# Shaping a minibinder for a Greek key crystallin domain

The target is a beta/gamma crystallin 'Greek key' domain-containing protein from Euteleosteomorpha, possibly just one domain of it.

Target: MEKIVFYEDRNFQGRSYDCKGDSADLHDFFARCNSCRVEGGWWVLYERPNYMGYQYIIGPGEYADYQHWMGFNDCIRSCRVIKKTTGPYKLRLFERPNFDGQSLEVSENLPSVQERFHSREIHSCKVQEGSWVFFEHPNFRGRQYLLERGEYHRYTEWGALHATVGSIRRIIATGER

Starting binder: MPKLSDFESVGEYVYFVVFDVADELGPDATDAELRAGIRARLGDELYDSLSDKEREVIDNALAQLKQ

A model of the two together, with the target as the first chain:
Amino acid sequence: MEKIVFYEDRNFQGRSYDCKGDSADLHDFFARCNSCRVEGGWWVLYERPNYMGYQYIIGPGEYADYQHWMGFNDCIRSCRVIKKTTGPYKLRLFERPNFDGQSLEVSENLPSVQERFHSREIHSCKVQEGSWVFFEHPNFRGRQYLLERGEYHRYTEWGALHATVGSIRRIIATGER
Amino acid sequence: MPKLSDFESVGEYVYFVVFDVADELGPDATDAELRAGIRARLGDELYDSLSDKEREVIDNALAQLKQ
């Protein structure tokens, strides 16, 4: 079912570890991650233990080096299985903290938040349906932040250091085209 | 626009700047144009003070833009 195989070296070489669920500290099993295979499910990989640091959201496929998951380095220390990867999809963005100011309801991918929301900043949001990824820059680039169903009163609640969101993508188990 | 003080490290700020400059310059920008834009955005003082590790962030981020 849900399964990811971590490899210490590029191109699926070296020490490996089969992971089938959430892990708060992967360093029990390997020291570095330079490639991986996602055999099932969608996953968030974290740079630090206990689901902290950079986040990398990946689905089924082969990732021959850390650039393939848009990674910053070879540090992967925790991971989680993403719980909801099917529709429906419903998200509401707010310009100010605590759900204040103008808002926009989103049900599809946004390659450019600024073109639809008329701002590069999102200060709070409500994820009503589905799982979503916020990206710092347009066209799904930059730091990634997983958002699951719930309320986010400030951008720090999705792990961001600033309010800039350039693009937004749905997590859809059947892949994206 | 985020400022250097909004980031936990210079490396994180530089990473953001690379993508922001690429977005500003558009898909036809050359590597030389991107690097010049990054230098202009960071300013000469900060750019000249970047560590080898921080300069590697520029290279890694530019590589991500290609694939």
């Amino acid at each position: 079912m849900e399964k990811i195989v971590f490899y210490e070296d590029r191109n699926f070489q070296g020490r490996s570890y089969d992971c089938k669920g959430d892990s708060a500290d992967l360093h029990d099993f390997f020291a570095r991650c330079n490639s991986c295979r996602v055999e099932g499910g969608w996953w968030v990989l974290y740079e630090r233990p206990n689901y902290m640091g950079y986040q990398y959201i990946i689905g089924p496929g082969e990732y021959a080096d850390y650039q393939h998951w848009m990674g910053f380095n070879d540090c992967i220390r925790s991971c989680r299985v993403i719980k909801k990867t099917t529709g429906p999809y419903k998200l509401r963005l707010f310009e100010r903290p605590n759900f204040d100011g103008q808002s926009l309801e989103v049900s599809e991918n946004l390659p450019s938040v600024q073109e639809r929301f008329h701002s590069r900043e999102i200060h709070s949001c409500k994820v009503q349906e589905g799982s979503w990824v916020f990206f710092e820059h347009p066209n799904f680039r930059g730091r990634q932040y997983l958002l699951e169903r719930g309320e986010y009163h400030r951008y720090t609640e999705w792990g961001a250091l600033h309010a800039t969101v350039g693009s937004i993508r749905r997590i859809i188990a059947t892949g994206e085209r | 626009m985020p400022k250097l003080s909004d980031f936990e490290s210079v490396g994180e700020y530089v990473y953001f700047v690379v993508f922001d400059v690429a977005d500003e310059l558009g898909p036809d920008a050359t590597d030389a144009e991107l690097r010049a834009g990054i230098r202009a955005r960071l300013g000469d003082e900060l750019y000249d003070s970047l560590s080898d590790k921080e300069r590697e962030v520029i290279d890694n981020a530019l590589a991500q833009l290609k694939q």

Every structure and outcome here is a model's prediction, untested in the lab.

## The binder's first and fourth helices

The first design is P2A/E12Y/F16L, changing a loop proline and two helix 1 residues. The starting binder has no reliable placement on the target, so none has known contacts. The model rates the mutant less likely to bind. It too lacks a dependable pose, leaving no contacts to explain the drop.

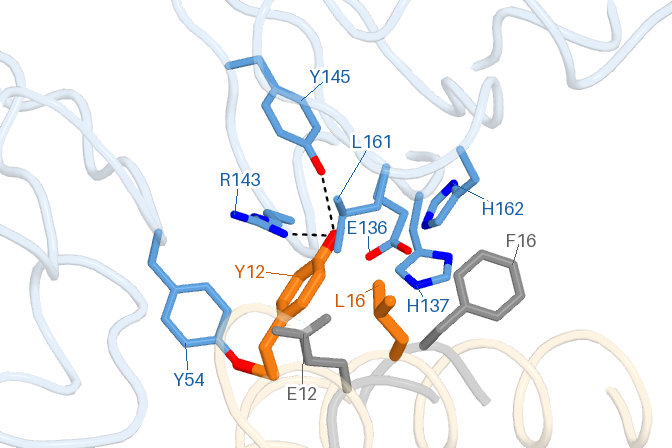
Binder mutations E12Y/F16L with target Y54, H137 and H162, showing old side chains in gray, new ones in orange and target residues in blue. Only one of the repeated predictions is pictured each time, with dashes for its possible hydrogen bonds; the text goes by what most predictions agree on, which may be fewer bonds.

E12N/D23A/Q64R removes acidic side chains from helix 1 and adds a basic one to helix 4, again with no known contacts to lose. Predicted binding becomes less likely. The pose stays uncertain, and the start remains the incumbent, the best design so far.

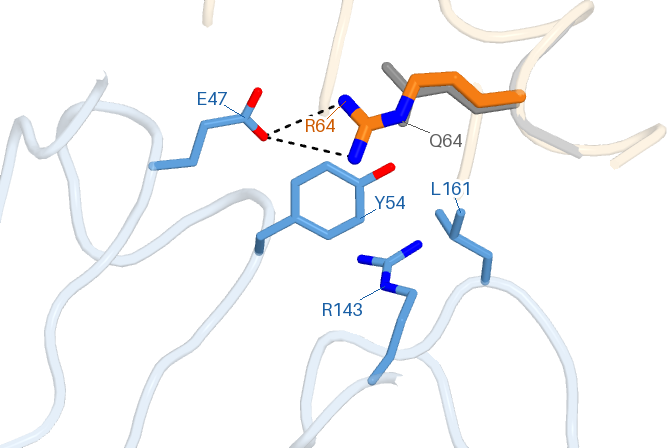
Q64R with target E47, Y54 and R143, the old binder laid onto the new pose.

V57R replaces a helix 4 valine, also without an established partner. This design is far more likely to bind, by the model, and becomes the incumbent. The binder now docks confidently, with R57 lying against target F72 and hydrogen bonding to its backbone. Arginine's long stem and polar tip probably provide reach that valine lacks.

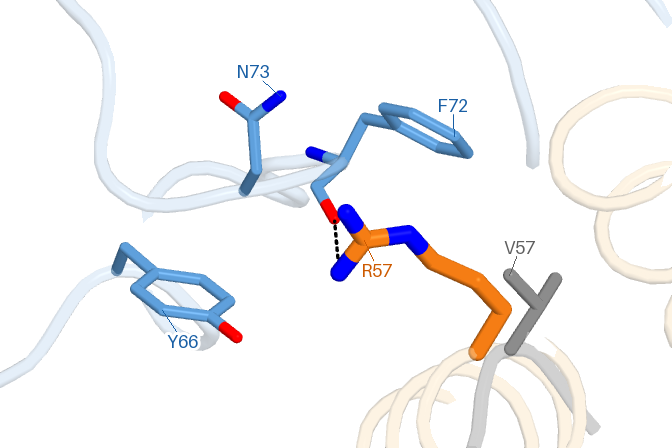
V57R with target Y66, F72 and N73.

## The edges of the contact

Q67L changes the binder's last residue, which rests against a target glutamine also numbered 67. The modelled chance of binding falls sharply, and the pose becomes unreliable. Leucine gives up a polar amide, but the old contact alone does not explain so large a loss.

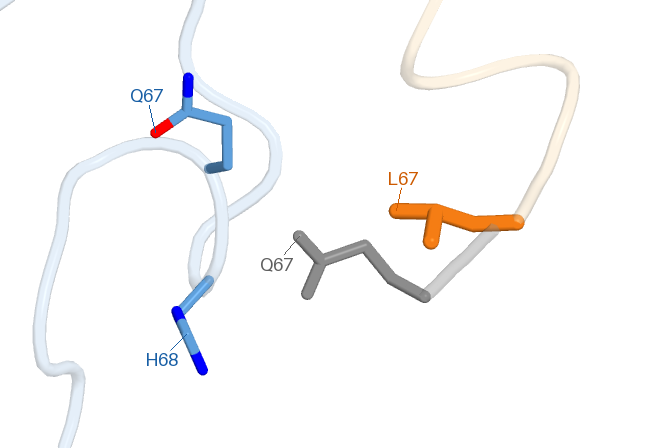
Binder Q67L with target Q67 and H68.

In helix 1, D23I replaces an aspartate that sits against target P138. The model finds binding much less likely and can no longer place the binder. A hydrophobic side chain might seem a natural partner for proline, but this site may prefer something small and polar.

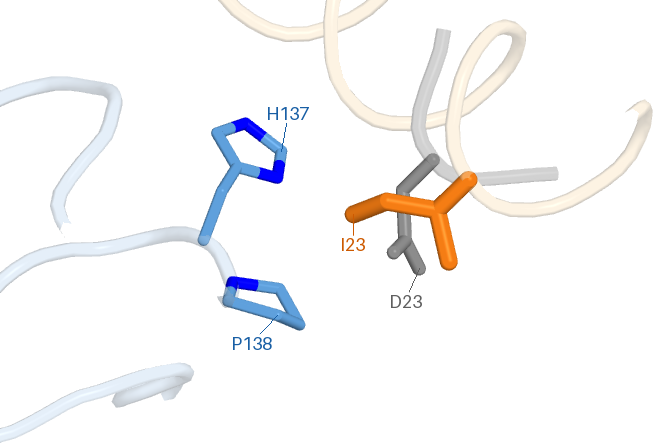
D23I with target H137 and P138.

## Around the target's F72

Next comes Y15F/D31E/Q67L. Binder Y15 packs against target F72 and hydrogen bonds to the M70 backbone, D31 in helix 2 has no lasting contact, and the terminal glutamine meets target Q67. Together the mutations make binding more likely in the model, and all are kept.

F15 retains the F72 contact without the hydrogen bond, E31 still has no steady partner, and L67 touches target Q67 and H68. Since Q67L hurt alone, its effect evidently depends on the accompanying changes.

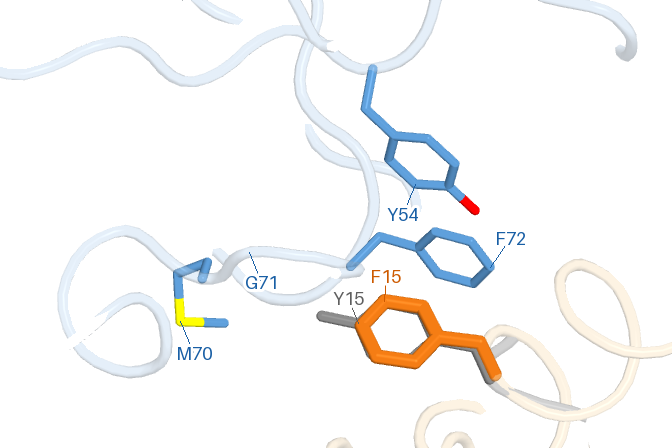
Y15F with target Y54, M70, G71 and F72.

E8D/R57I/N60F alters a wider area. Binder E8 forms a salt bridge with target R48 and touches L161, while R57 lies on target F72. Binder N60 hydrogen bonds to target Q67 and the backbone of G71 and F72. The result is far less likely to bind, by the model, with no trustworthy pose. N60F is a plausible culprit, since phenylalanine cannot make those side-chain hydrogen bonds, but it is not tested alone.

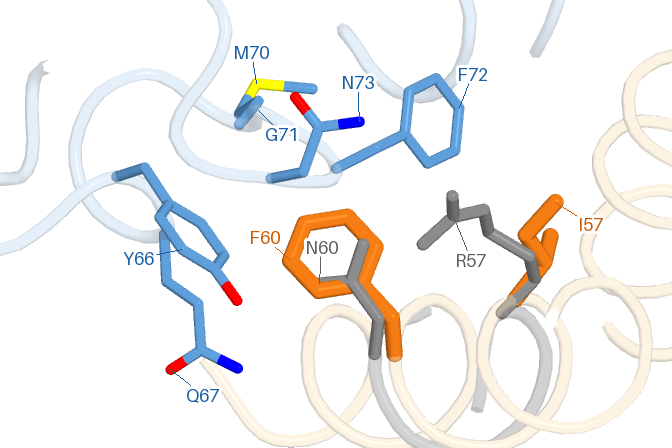
N60F/R57I with target Q67, G71 and F72.

In P2L/G11T/F15Y, the outgoing proline rests on target H162, the glycine grazes target F72, and the phenylalanine packs against it. The predicted likelihood of binding drops steeply, and confident docking is lost. The binder has docked with Y15 before, so suspicion leans toward the other mutations: threonine may crowd the space that glycine leaves.

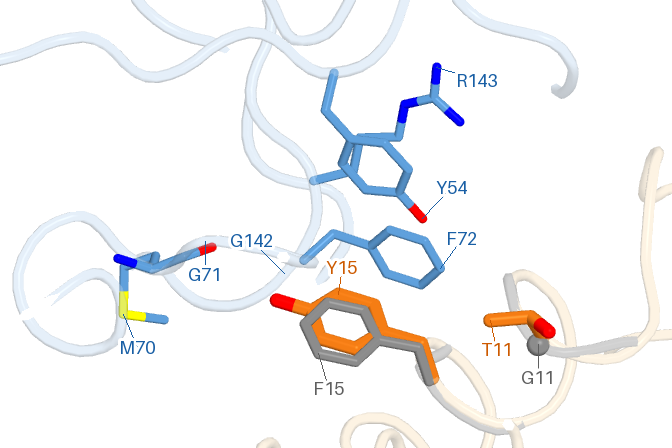
F15Y/G11T with target Y54, M70 and F72, the variant laid onto the earlier design's pose.

F16Y/N60F/Q64Y changes well-connected residues. Binder F16 nestles among target E136, H137, H162 and T164, with a backbone hydrogen bond to H137. N60 bonds to target Q67, G71 and F72. Binder Q64 packs against target Q67 and M70 and has hydrogen bonds involving the G71 backbone and R141. The model judges this design much less likely to bind and finds no convincing pose. Bulky rings probably fit poorly where the amides were, though the added hydroxyl at 16 could also contribute.

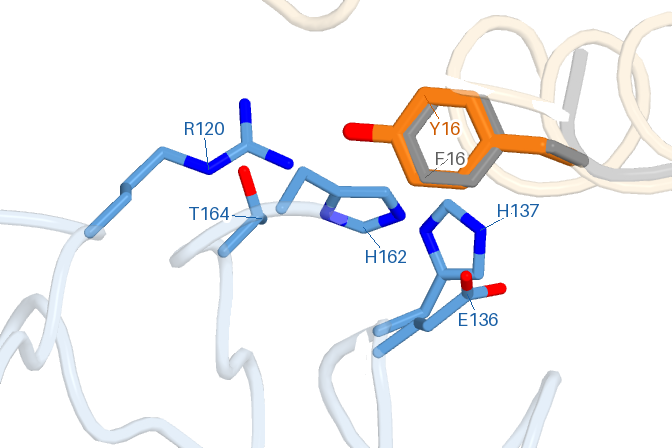
F16Y with target E136, H137, H162 and T164.

E8D/F15Y/N60S is more conservative. It alters the binder's salt bridge to target R48, its ring on target F72 and its hydrogen-bonding asparagine. Binding is less likely, by the model, although the binder stays docked. D8 loses the salt bridge and only brushes target L161, and S60 bonds to target Q67 but no longer to G71 or F72. Y15 adds contact with target Y54 and hydrogen bonds to the M70 and G71 backbone. Those gains apparently fail to offset the shorter reach at 8 and 60.

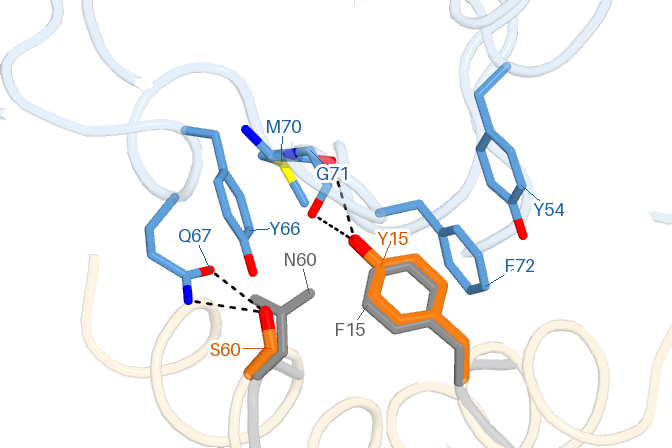
F15Y/N60S with target Y54, Q67, M70, G71 and F72.

## Helix 4 and the target's Q67

A63Y enlarges a helix 4 alanine that just skims target Q67. The model makes this design far less likely to bind. The tyrosine does pack against that glutamine, so the contacts offer no explanation.

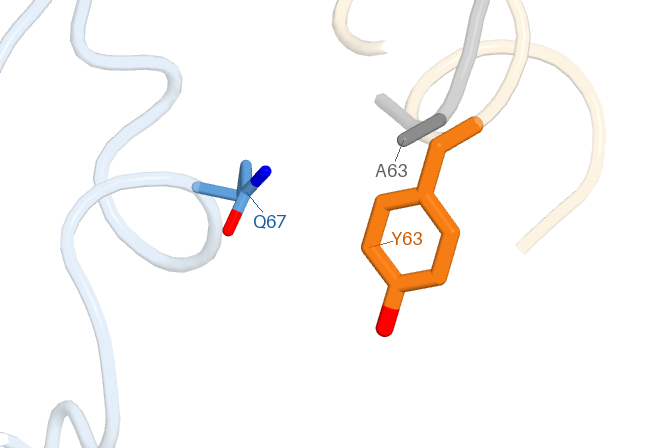
A63Y with target Q67.

E8Q/R57I/A63Y pairs that mutation with changes to the glutamate bridging to target R48 and the arginine lying on target F72. This combination is more likely to bind, by the model, and takes over as incumbent.

Q8 loses the salt bridge but still packs against target L161. I57 keeps the F72 contact, Y63 meets target Q67, and binder F15 now reaches target Y54. Isoleucine's hydrocarbon surface should suit an aromatic partner, and a small shift in docking may accommodate the tyrosine, but no single mutation can take the credit.

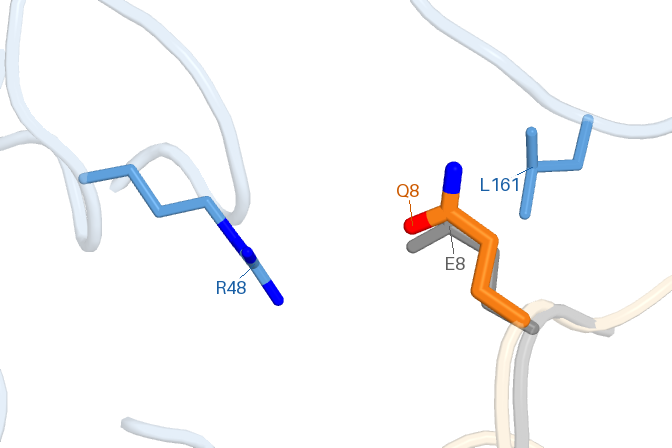
E8Q with target R48 and L161.

## The aromatic contacts and their neighbors

F16D/I57R/Y63H replaces the binder's ring among target E136, H137 and H162, its isoleucine on target F72 and its tyrosine on target Q67. Predicted binding becomes far less likely, and the pose is no longer credible. Arginine has worked at 57 before, making F16D a stronger suspect: it removes a large packing surface and puts a negative charge near target E136.

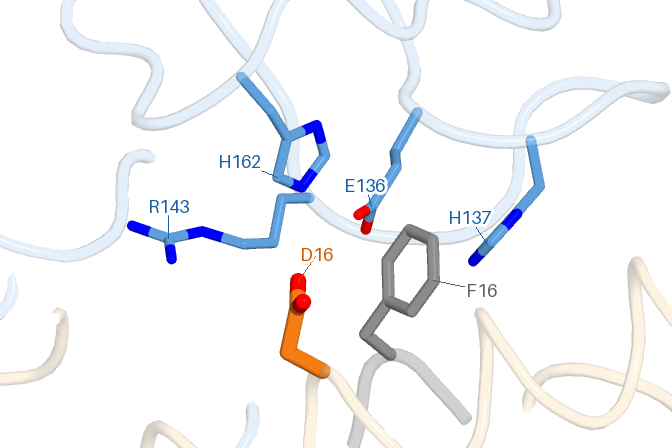
F16D with target E136, H137 and H162.

F15Y/L65V/L67F changes the ring on target Y54 and F72, a leucine whose backbone bonds to target R141, and the terminal leucine on target Q67 and H68. The model considers it much less likely to bind. Y15 adds a hydrogen bond to the target's M70 backbone, F67 also reaches M70, and V65 keeps its backbone bond. However, binder Q64 loses its backbone bond to R141. Valine, a poorer helix former than leucine, may disturb the end of helix 4.

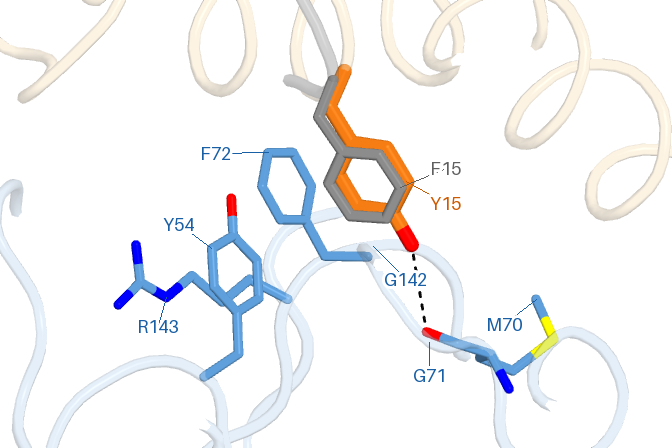
F15Y with target Y54, M70 and F72.

N60H changes only the asparagine, which in this incumbent packs against and hydrogen bonds to target Y66 and Q67. The modelled likelihood of binding falls a long way. Histidine keeps the Y66 bond but loses the Q67 bond and the packing. Polarity alone seems insufficient here; the amide's size and geometry probably matter too.

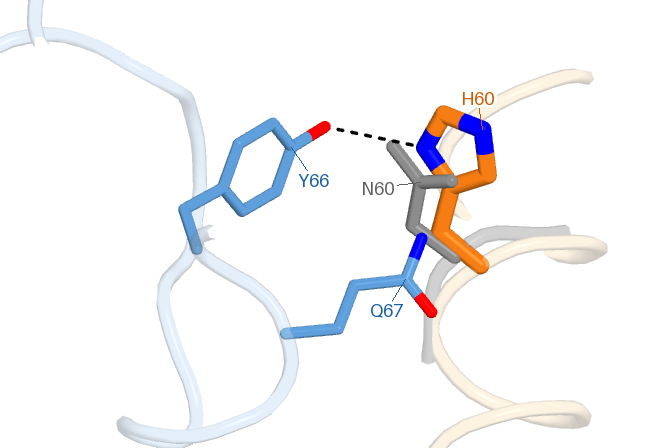
N60H with target Y66 and Q67.

## The binder's two ends

M1Q/G11L/L67E replaces residues that graze target R120 and F72, along with the leucine on target Q67 and H68. The design is far less likely to bind, by the model, and has no settled pose. Leucine may crowd position 11, or glutamate may suit the terminal contact poorly; the effects cannot be separated.

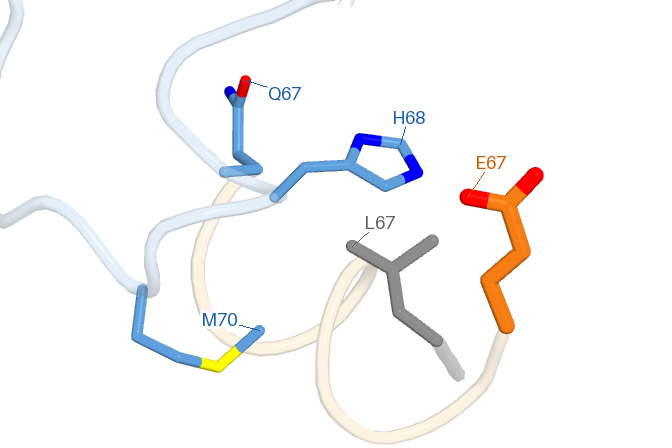
L67E with target Q67, H68 and M70, the variant laid onto the earlier design's pose.

With P2V/D6N/L65M, the outgoing residues respectively rest on target H162, brush L161 and make a backbone bond to R141. The model again finds binding much less likely. V2 only skims target H162 and T164, N6 still brushes L161, and M65 keeps its bond while adding packing against R141. As in the design containing L65V, binder Q64 loses its backbone bond to R141, hinting that L65 helps position the helix end.

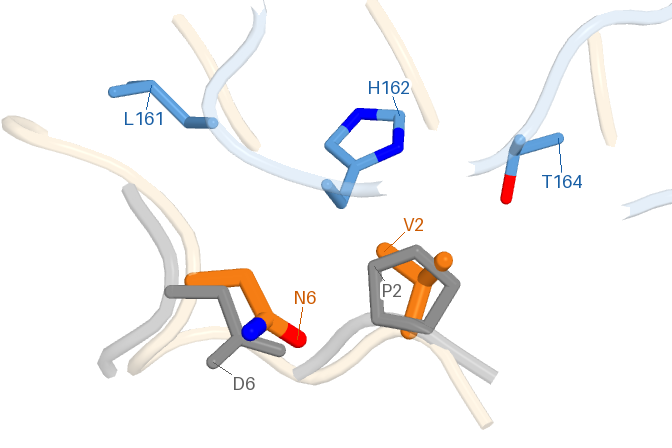
P2V/D6N with target L161, H162 and T164.

## What the target wants

The best design is the incumbent produced by E8Q/R57I/A63Y. It differs from the start by E8Q/Y15F/D31E/V57I/A63Y/Q67L, has a confidently predicted interface and is far more likely to bind, by the model.

Best binder: MPKLSDFQSVGEYVFFVVFDVADELGPDATEAELRAGIRARLGDELYDSLSDKEREIIDNALYQLKL

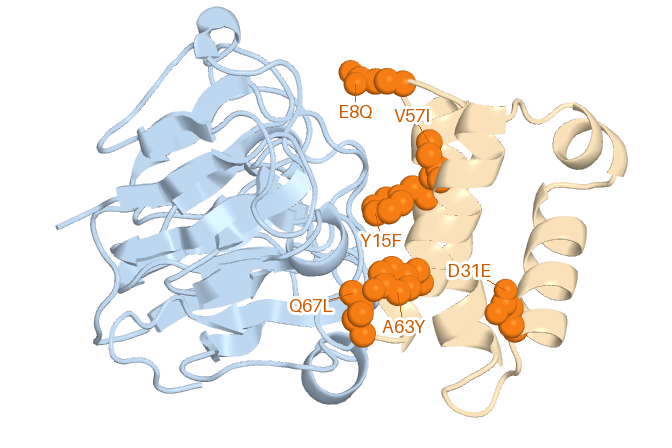
The final complex, with the target pale blue, the binder pale orange and side chains that differ from the start as orange spheres.

The predictions favor an aromatic face on binder helix 1, with F15 against target Y54 and F72, and F16 against target E136, H137 and H162. Binder F19, never varied, covers target H137, R141 and G142. Acidic residues flank this face: binder E12 and D20 form salt bridges with target R143 and R120, and D23 rests on target P138. Near the N terminus, binder P2 and F7 meet target H162, while Q8 packs on target L161 without needing a charge.

On helix 4, the model favors a side chain at 57 that reaches target F72, either arginine or, in the final context, isoleucine. It favors asparagine at 60 for target Y66 and Q67, and keeps binder Q64 and L65 with their backbone bonds to target R141. Binder Y63 and L67 pack around target Q67, but each hurts when introduced alone and succeeds only in combination.

The clearest changes to avoid are D23I and N60H. Designs that enlarge G11, replace P2, F16 or L65, or put other residues at 60 or 64 also fare worse in the predictions, although always alongside other mutations. Extra contacts are no guarantee of a gain: the model seems to favor keeping the aromatic packing and the helix 4 hydrogen bonds together.